Reshaping a minibinder against the mannose-6-phosphate receptor

A phenylalanine sat on a strand in the middle of this site, its ring available to an approaching helix. It belonged to a domain of the human cation-independent mannose-6-phosphate receptor, which delivers enzymes to lysosomes. The binder was a 64-residue miniprotein. Every structure and outcome here is a model's prediction, and none was checked by experiment.

Target sequence: MKSNEHDDCQVTNPSTGHLFDLSSLSGRAGFTAAYSEKGLVYMSICGENENCPPGVGACFGQTRISVGKANKRLRYVDQVLQLVYKDGSPCPSKSGLSYKSVISFVCRPEAGPTNRPMLISLDKQTCTLFFSWHTPLACEQATKEHHHHHH

Starting binder: KELSKKGKELFLEVFPILFENAGDKKKMEKKVNEFLEEYRKKKGDKEAEEMKEVAEYFKPFFVN

Co-folded model of the target and the binder:
């Protein structure tokens, strides 16, 4: 059985055949994800961020502490497009665990200029930071100008 | 002000309290003080004072 998961910032929805490709969001300059009015996480998509230590895809902006190592393993799980950065700094609330970041991408057909990821929750049991990012790249087929389907 | 390696480790211990109470200054101060009291009992006065300094440094990032 072939895997539809690739290490190239792409993944196919197995139910529809749609290819999600987030590579246009990649780059070392990356983005900032807010966790409060003044609190930021530096983050790159499918790669390391230039403001973080080597190999790190997301880090706290004030301390540069890693919340996950970069990778390009985009996945589509339970109808949610996700990127998971694991093996961050040791988690003090749970011995033996390290921080990880789950970045969920949500369809928004028209993204505005202030569009950026947001830290929406922290799960202390799993030491997981959950981010949400609304982007047209998470959308599947639109119903605009398309061909008639008579077959 | 740059944080030492120890200071960064202390930030990780207090961050959940700051994040979970962001936007509510009174509740955050109460929760941080409770945390510091338990921290002093476990680690001692010197370590609690170091944690207090880190917590105070970062509180403004979570409240207006």
């Amino acid at each position: 059985m072939k895997s539809n998961e690739h290490d190239d910032c792409q993944v196919t929805n197995p139910s529809t055949g749609h290819l999600f490709d987030l590579s246009s969001l990649s780059g070392r300059a990356g983005f900032t994800a807010a966790y409060s009015e003044k609190g930021l996480v530096y983050m790159s998509i499918c790669g390391e961020n230039e403001n973080c230590p080597p190999g790190v895809g997301a880090c706290f902006g004030q301390t540069r502490i890693s919340v996950g190592k970069a990778n390009k393993r985009l996945r589509y799980v339970d109808q949610v497009l996700q990127l998971v950065y694991k093996d961050g700094s040791p988690c003090p609330s749970k011995s033996g665990l390290s921080y990880k970041s789950v970045i969920s991408f949500v369809c928004r057909p028209e993204a505005g200029p202030t569009n950026r990821p947001m830290l929406i929750s922290l799960d202390k049991q799993t030491c997981t930071l959950f981010f949400s990012w609304h982007t047209p790249l998470a959308c599947e087929q639109a119903t605009k100008e398309h061909h008639h389907h008579h077959h | 002000k740059e944080l030492s390696k120890k200071g960064k480790e202390l930030f990780l211990e207090v961050f959940p309290i700051l994040f979970e109470n962001a936007g509510d200054k009174k509740k955050m101060e109460k929760k941080v003080n409770e945390f510091l009291e338990e921290y002093r009992k476990k680690k001692g006065d010197k370590e609690a004072e170091e944690m207090k300094e880190v917590a105070e440094y970062f509180k403004p990032f979570f409240v207006n």

That central residue was the target's Phe60, part of a greasy patch with Tyr35, Ile65, Leu119 and Leu122. The binder's first helix lay along the patch, while its third helix met the target's loops around Ser36, Lys38 and Gln62. A script chose the mutations, and each candidate was built on and compared with the reference, the best design up to that point.

Candidate 1. F15Y added a hydroxyl to a ring on the binder's first helix that rested against the target's Tyr35, Phe60 and Leu122. The mutation was predicted to destabilize the complex severely, and no reliable binding arrangement emerged. A hydroxyl among hydrophobic residues needs room and a hydrogen-bond partner, and this one may have lacked either.

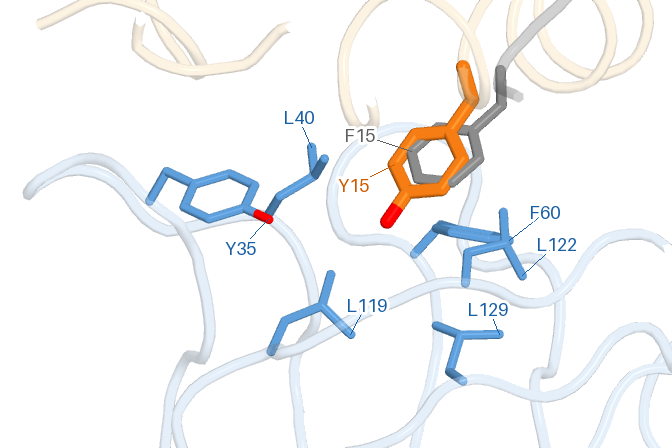
F15Y near the target's Tyr35, Phe60, Leu119 and Leu122, with the old side chain gray, the new one orange and target residues blue. In every panel, a dashed line is a polar contact in that particular model; a bond that most other predictions lack is treated as absent in the text.

Candidate 2. F58Y made the same substitution on the third helix, where the binder's Phe58 leaned on the target's Gln62. A less stable complex was predicted. The variant could not be placed with confidence, so the cause remained unclear, even though a glutamine might have seemed a welcoming neighbor for a hydroxyl.

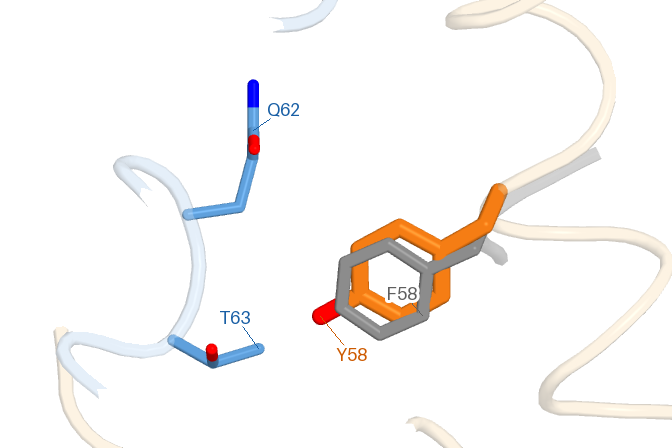
F58Y beside the target's Gln62 and Thr63.

Candidate 3. F19I/F58Y combined that tyrosine with an isoleucine on the first helix, where Phe19 had covered the target's Tyr35, Leu119, Ser121 and Leu122. Together they were predicted to destabilize the complex greatly, again leaving the binder's position uncertain. The drop exceeded that for F58Y alone, suggesting that isoleucine added a cost, perhaps by covering less surface than a ring.

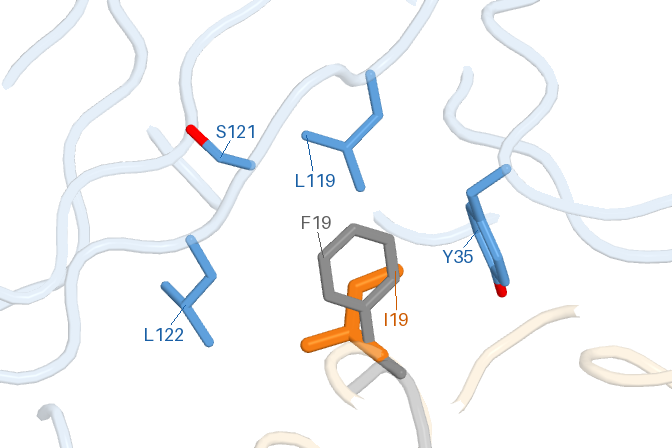
F19I among the target's Tyr35, Leu119, Ser121 and Leu122.

Candidate 4. F11H put histidine in place of a first-helix phenylalanine that touched the target's Phe60, Thr63 and Ile65. The model predicted destabilization and offered no trustworthy structure of the complex. Histidine is smaller and more polar, which probably made it a poorer partner for the two hydrophobic side chains.

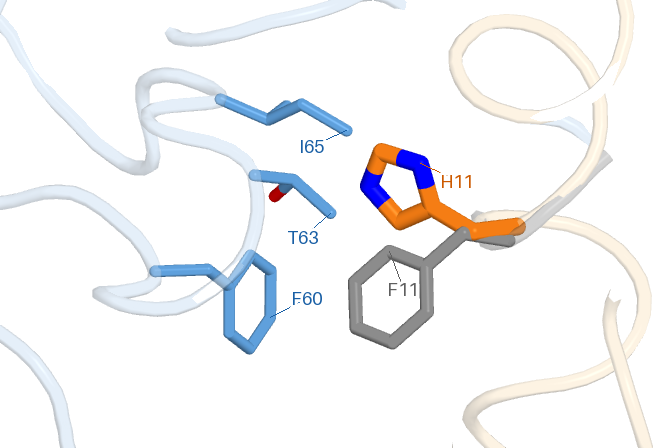
F11H, with the variant laid onto the earlier design's pose, near the target's Phe60, Thr63 and Ile65.

Candidate 5. F19D/F62M replaced two binder rings that shared the target's Tyr35, one from the first helix and one from the third. Predicted stability fell sharply, and no dependable docking was found. Pressing aspartate's charge against the target's leucines would be costly, but the methionine's share could not be separated out.

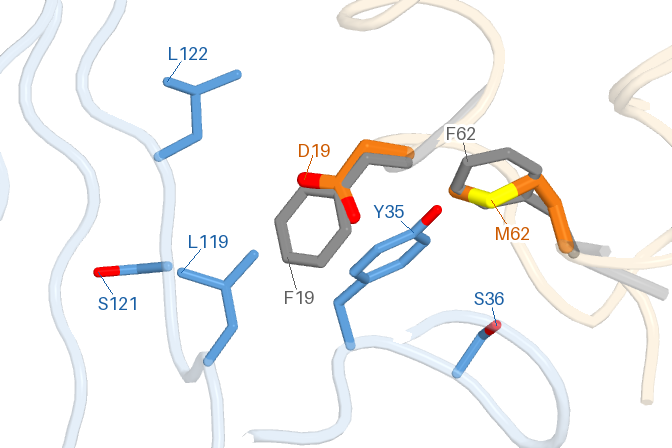
F19D/F62M, with the variant laid onto the earlier design's pose, near the target's Tyr35, Ser36, Leu119 and Leu122.

Candidate 6. L12W enlarged a first-helix residue that nestled among the target's Phe60, Ile65, Pro92 and Tyr99. It was predicted to be strongly destabilizing, and the model could not settle where the binder belonged. With neighbors on several sides, the space that held leucine was probably too tight for tryptophan's rigid double ring.

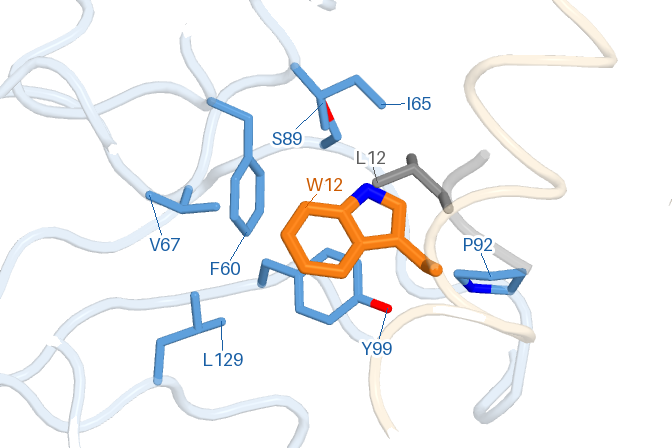
L12W amid the target's Phe60, Ile65, Pro92 and Tyr99.

Candidate 7. F61L shrank a third-helix residue that lay against the target's Lys38 and Gln62 and hydrogen-bonded through its backbone to Ser36. This mutation was predicted to stabilize the complex and was carried into the new reference. Leucine kept those contacts and added a hydrogen bond between its backbone and that of Lys38. The smaller side chain may have let the helix sit more comfortably against the loop.

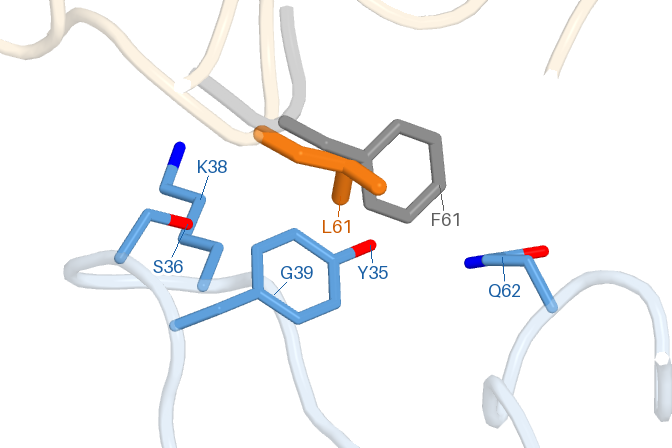
F61L beside the target's Ser36, Lys38 and Gln62.

Candidate 8. Y57R swapped a third-helix tyrosine, which only grazed the target's Gln62, for arginine. The predicted complex became more stable, and this candidate took over as the reference. Arginine made no lasting contact with the target, and the binder's Lys8 actually lost its contact and hydrogen bond with the target's Thr63. The contacts did not explain the gain, although a charged side chain may simply have suited a position facing water.

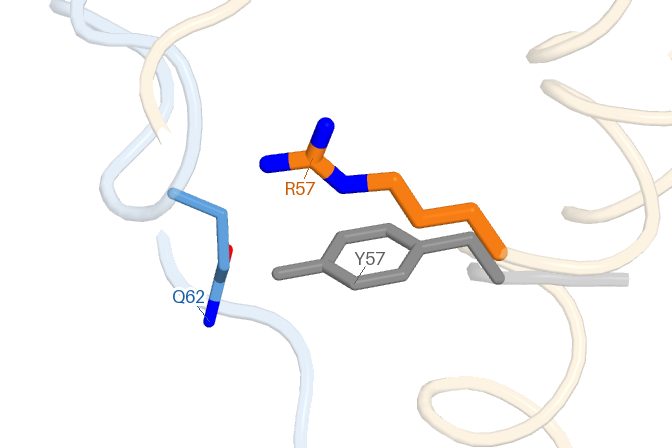
Y57R near the target's Gln62.

Candidate 9. F11Y/L61M changed the binder's ring beside the target's Phe60, Thr63 and Ile65, along with the leucine beside Ser36, Lys38 and Gln62. A large destabilization was predicted. Both new side chains kept the same neighbors, but the backbone hydrogen bond to Lys38 disappeared. That loss or a poorly accommodated hydroxyl could have contributed, and the pair did not reveal which.

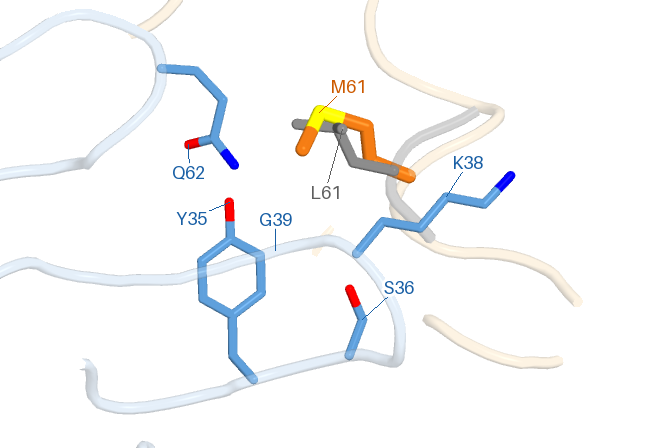
L61M beside the target's Ser36, Lys38 and Gln62.

Candidate 10. F11W placed a larger aromatic where the binder's Phe11 met the target's Phe60, Thr63 and Ile65. It was predicted to destabilize the complex. Yet tryptophan retained those partners, reached Tyr35 and formed a hydrogen bond to Thr63. The extra contacts could not account for a loss, though together with histidine the result suggested a preference for phenylalanine's size and wholly nonpolar ring.

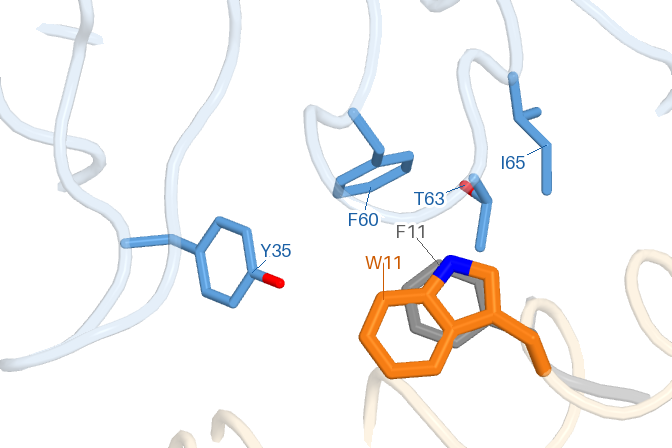
F11W near the target's Tyr35, Phe60, Thr63 and Ile65.

Candidate 11. F11Y/L61Y put tyrosine both at the binder's contact with the target's Phe60, Thr63 and Ile65 and at its contact with Ser36, Lys38 and Gln62. The pair lowered predicted stability, though less than F11Y/L61M had. The tyrosines kept their neighbors, but the backbone bond to Lys38 was again absent, and the binder's Phe62 lost touch with Ser36. With Tyr11 present, position 61 apparently tolerated tyrosine better than methionine, so size alone was not the rule there.

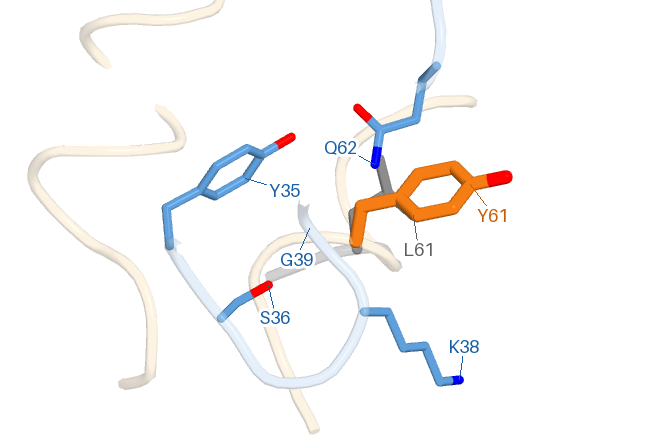
L61Y beside the target's Ser36, Lys38 and Gln62.

Candidate 12. F19M/F62R removed the binder's ring over the target's Tyr35, Leu119, Ser121 and Leu122, and the ring against Tyr35 and Ser36. The prediction was a heavily destabilized complex with no credible bound arrangement. As in candidate 5, the target's Tyr35 was deprived of both aromatic partners, a plausible cause that could not be assigned to either mutation.

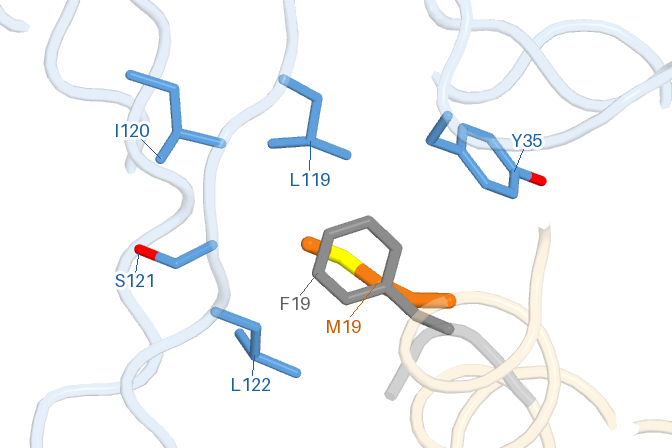
F19M among the target's Tyr35, Leu119, Ser121 and Leu122.

Candidate 13. E9D/L10K altered adjacent first-helix residues: Glu9 had just brushed the target's Pro92, and Leu10 had no consistent partner on the target. The two were predicted to stabilize the complex, and both entered the reference. The shorter aspartate settled against Pro92, while lysine stayed clear of the target. Either the firmer contact or a more polar binder surface might have helped, but neither mutation was tried alone.

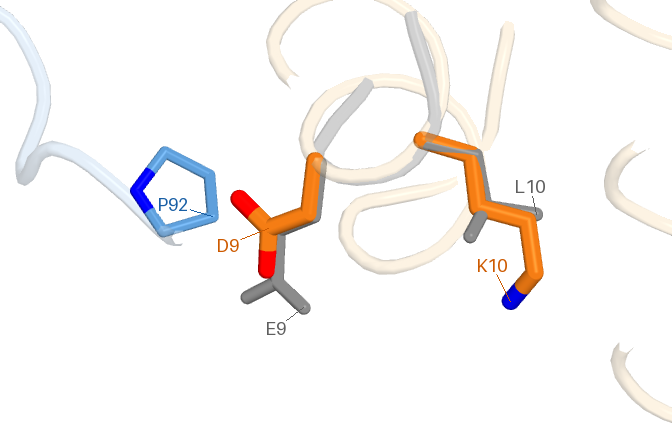
E9D/L10K near the target's Pro92.

Candidate 14. F19V substituted a small, branched side chain for the binder's ring spanning the target's Tyr35, Leu119, Ser121 and Leu122. On its own, it was predicted to destabilize the complex drastically, and no convincing placement was found. Valine is hydrophobic but was probably too short to bridge the target's tyrosine and its leucine-bearing strand.

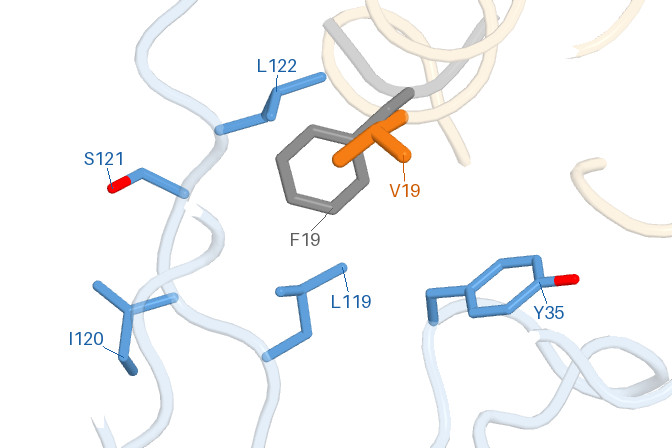
F19V among the target's Tyr35, Leu119, Ser121 and Leu122.

Candidate 15. D9I/F15W replaced the binder's aspartate against the target's Pro92 and its phenylalanine among Tyr35, Phe60, Leu119 and Leu122. The complex was predicted to lose a great deal of stability. Isoleucine did not hold Pro92, while tryptophan gave up Tyr35, reached Leu129 and hydrogen-bonded to Tyr99. Elsewhere, the binder's Ala22 met the target's Tyr35 and its Phe62 traded Tyr35 for Leu40, while its Pro16 and Leu61 lost contact with Lys124 and Lys38, respectively. Such scattered changes suggested that the bulkier ring had shifted the binder, though D9I may have contributed too.

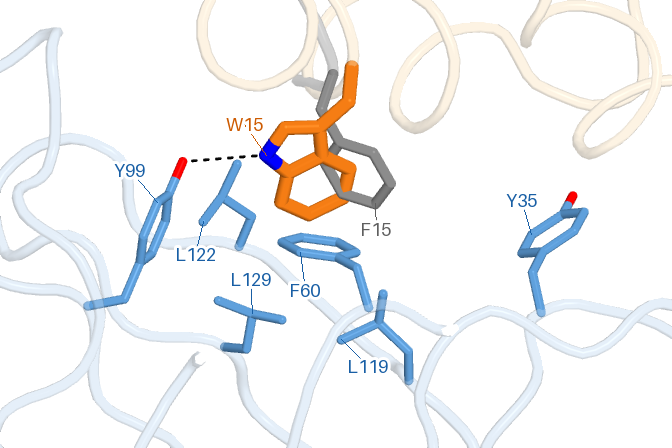
F15W among the target's Tyr35, Phe60, Tyr99, Leu119, Leu122 and Leu129.

Candidate 16. F19I returned, now by itself, at the binder's contact with the target's Tyr35, Leu119, Ser121 and Leu122. Severe destabilization was predicted, with the binding geometry left unresolved. Every replacement tried here had lacked a ring, and the single mutations to valine and isoleucine implied that greasiness could not stand in for a broad, flat face.

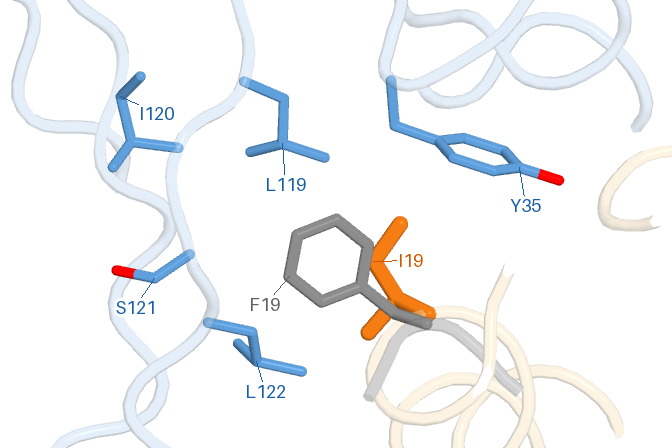
F19I near the target's Tyr35, Leu119, Ile120, Ser121 and Leu122.

Candidate 17. F15L trimmed the binder's side chain that lay among the target's Tyr35, Phe60, Leu119 and Leu122. This was predicted to destabilize the complex substantially. Leucine still touched Phe60 and Leu122 but no longer reached Tyr35 or Leu119. Taken with the tyrosine and tryptophan candidates, it pointed to a pocket closely matched to phenylalanine.

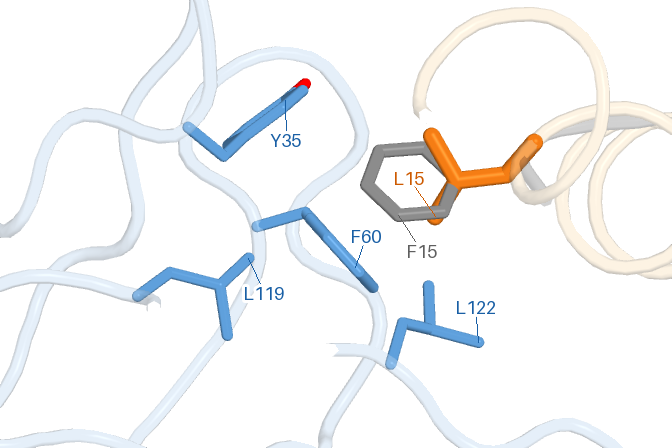
F15L among the target's Tyr35, Phe60, Leu119 and Leu122.

Candidate 18. L3G removed a side chain from the loop at the binder's start, where it had made only glancing contact with the target's Thr63. The model predicted a destabilizing effect. Glycine had no persistent contact with the target, but so small a loss explained little. Added flexibility just ahead of the first helix may have mattered more.

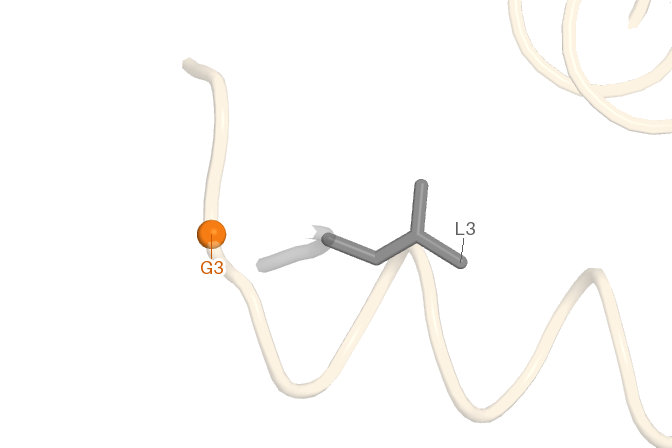
L3G, with the old binder laid onto the new pose and no target residue close enough to be drawn.

The best design overall was candidate 13, carrying E9D/L10K/Y57R/F61L. It was predicted to form a much more stable complex than the starting binder, and its interface was modelled with confidence.

Final binder: KELSKKGKDKFLEVFPILFENAGDKKKMEKKVNEFLEEYRKKKGDKEAEEMKEVAERFKPLFVN

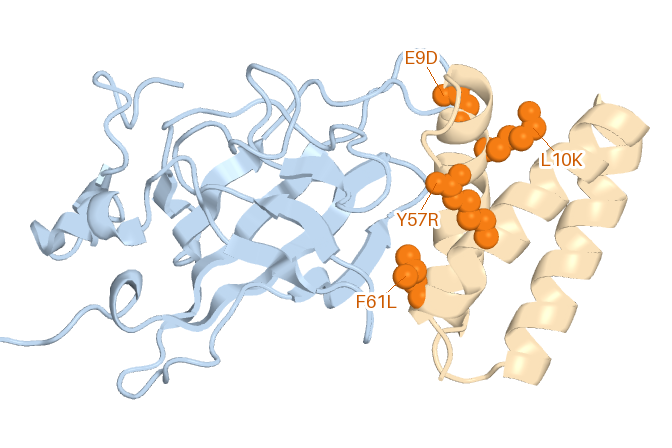
The whole final complex, with the target pale blue, the binder pale orange and the side chains that differ from the start as orange spheres.

For this target, the predictions favored a closely fitted hydrophobic stripe on the binder's first helix. That meant phenylalanine at 11 against the target's Phe60, Thr63 and Ile65, leucine at 12 between Phe60 and Pro92, and phenylalanines at 15 and 19 joining Tyr35 to Leu119 and Leu122. At the stripe's edges, the binder's Asp9 and Glu13 rested on the target's Pro92, while its Pro16 touched Lys124 and its Glu20 formed a salt bridge with that lysine. The last three of these binder residues were never varied.

On the third helix, the predictions favored phenylalanine at 58 beside the target's Gln62 and leucine at 61 against Lys38, with a backbone hydrogen bond to Ser36. The extra backbone bond to Lys38 was not evident in the final model, so it was a doubtful feature to design around. Phenylalanine at 62 stayed against the target's Tyr35, although it was only ever replaced together with Phe19. Away from the contact surface, the favored design had charged residues at 10 and 57.

The changes to avoid, by these predictions, were polar or larger rings at binder positions 11 and 15, tyrosine at 58, tryptophan at 12, nonaromatic side chains at 15 or 19, and glycine at 3. The modelled gains all came from the rim of the interface, with the hydrophobic center left intact.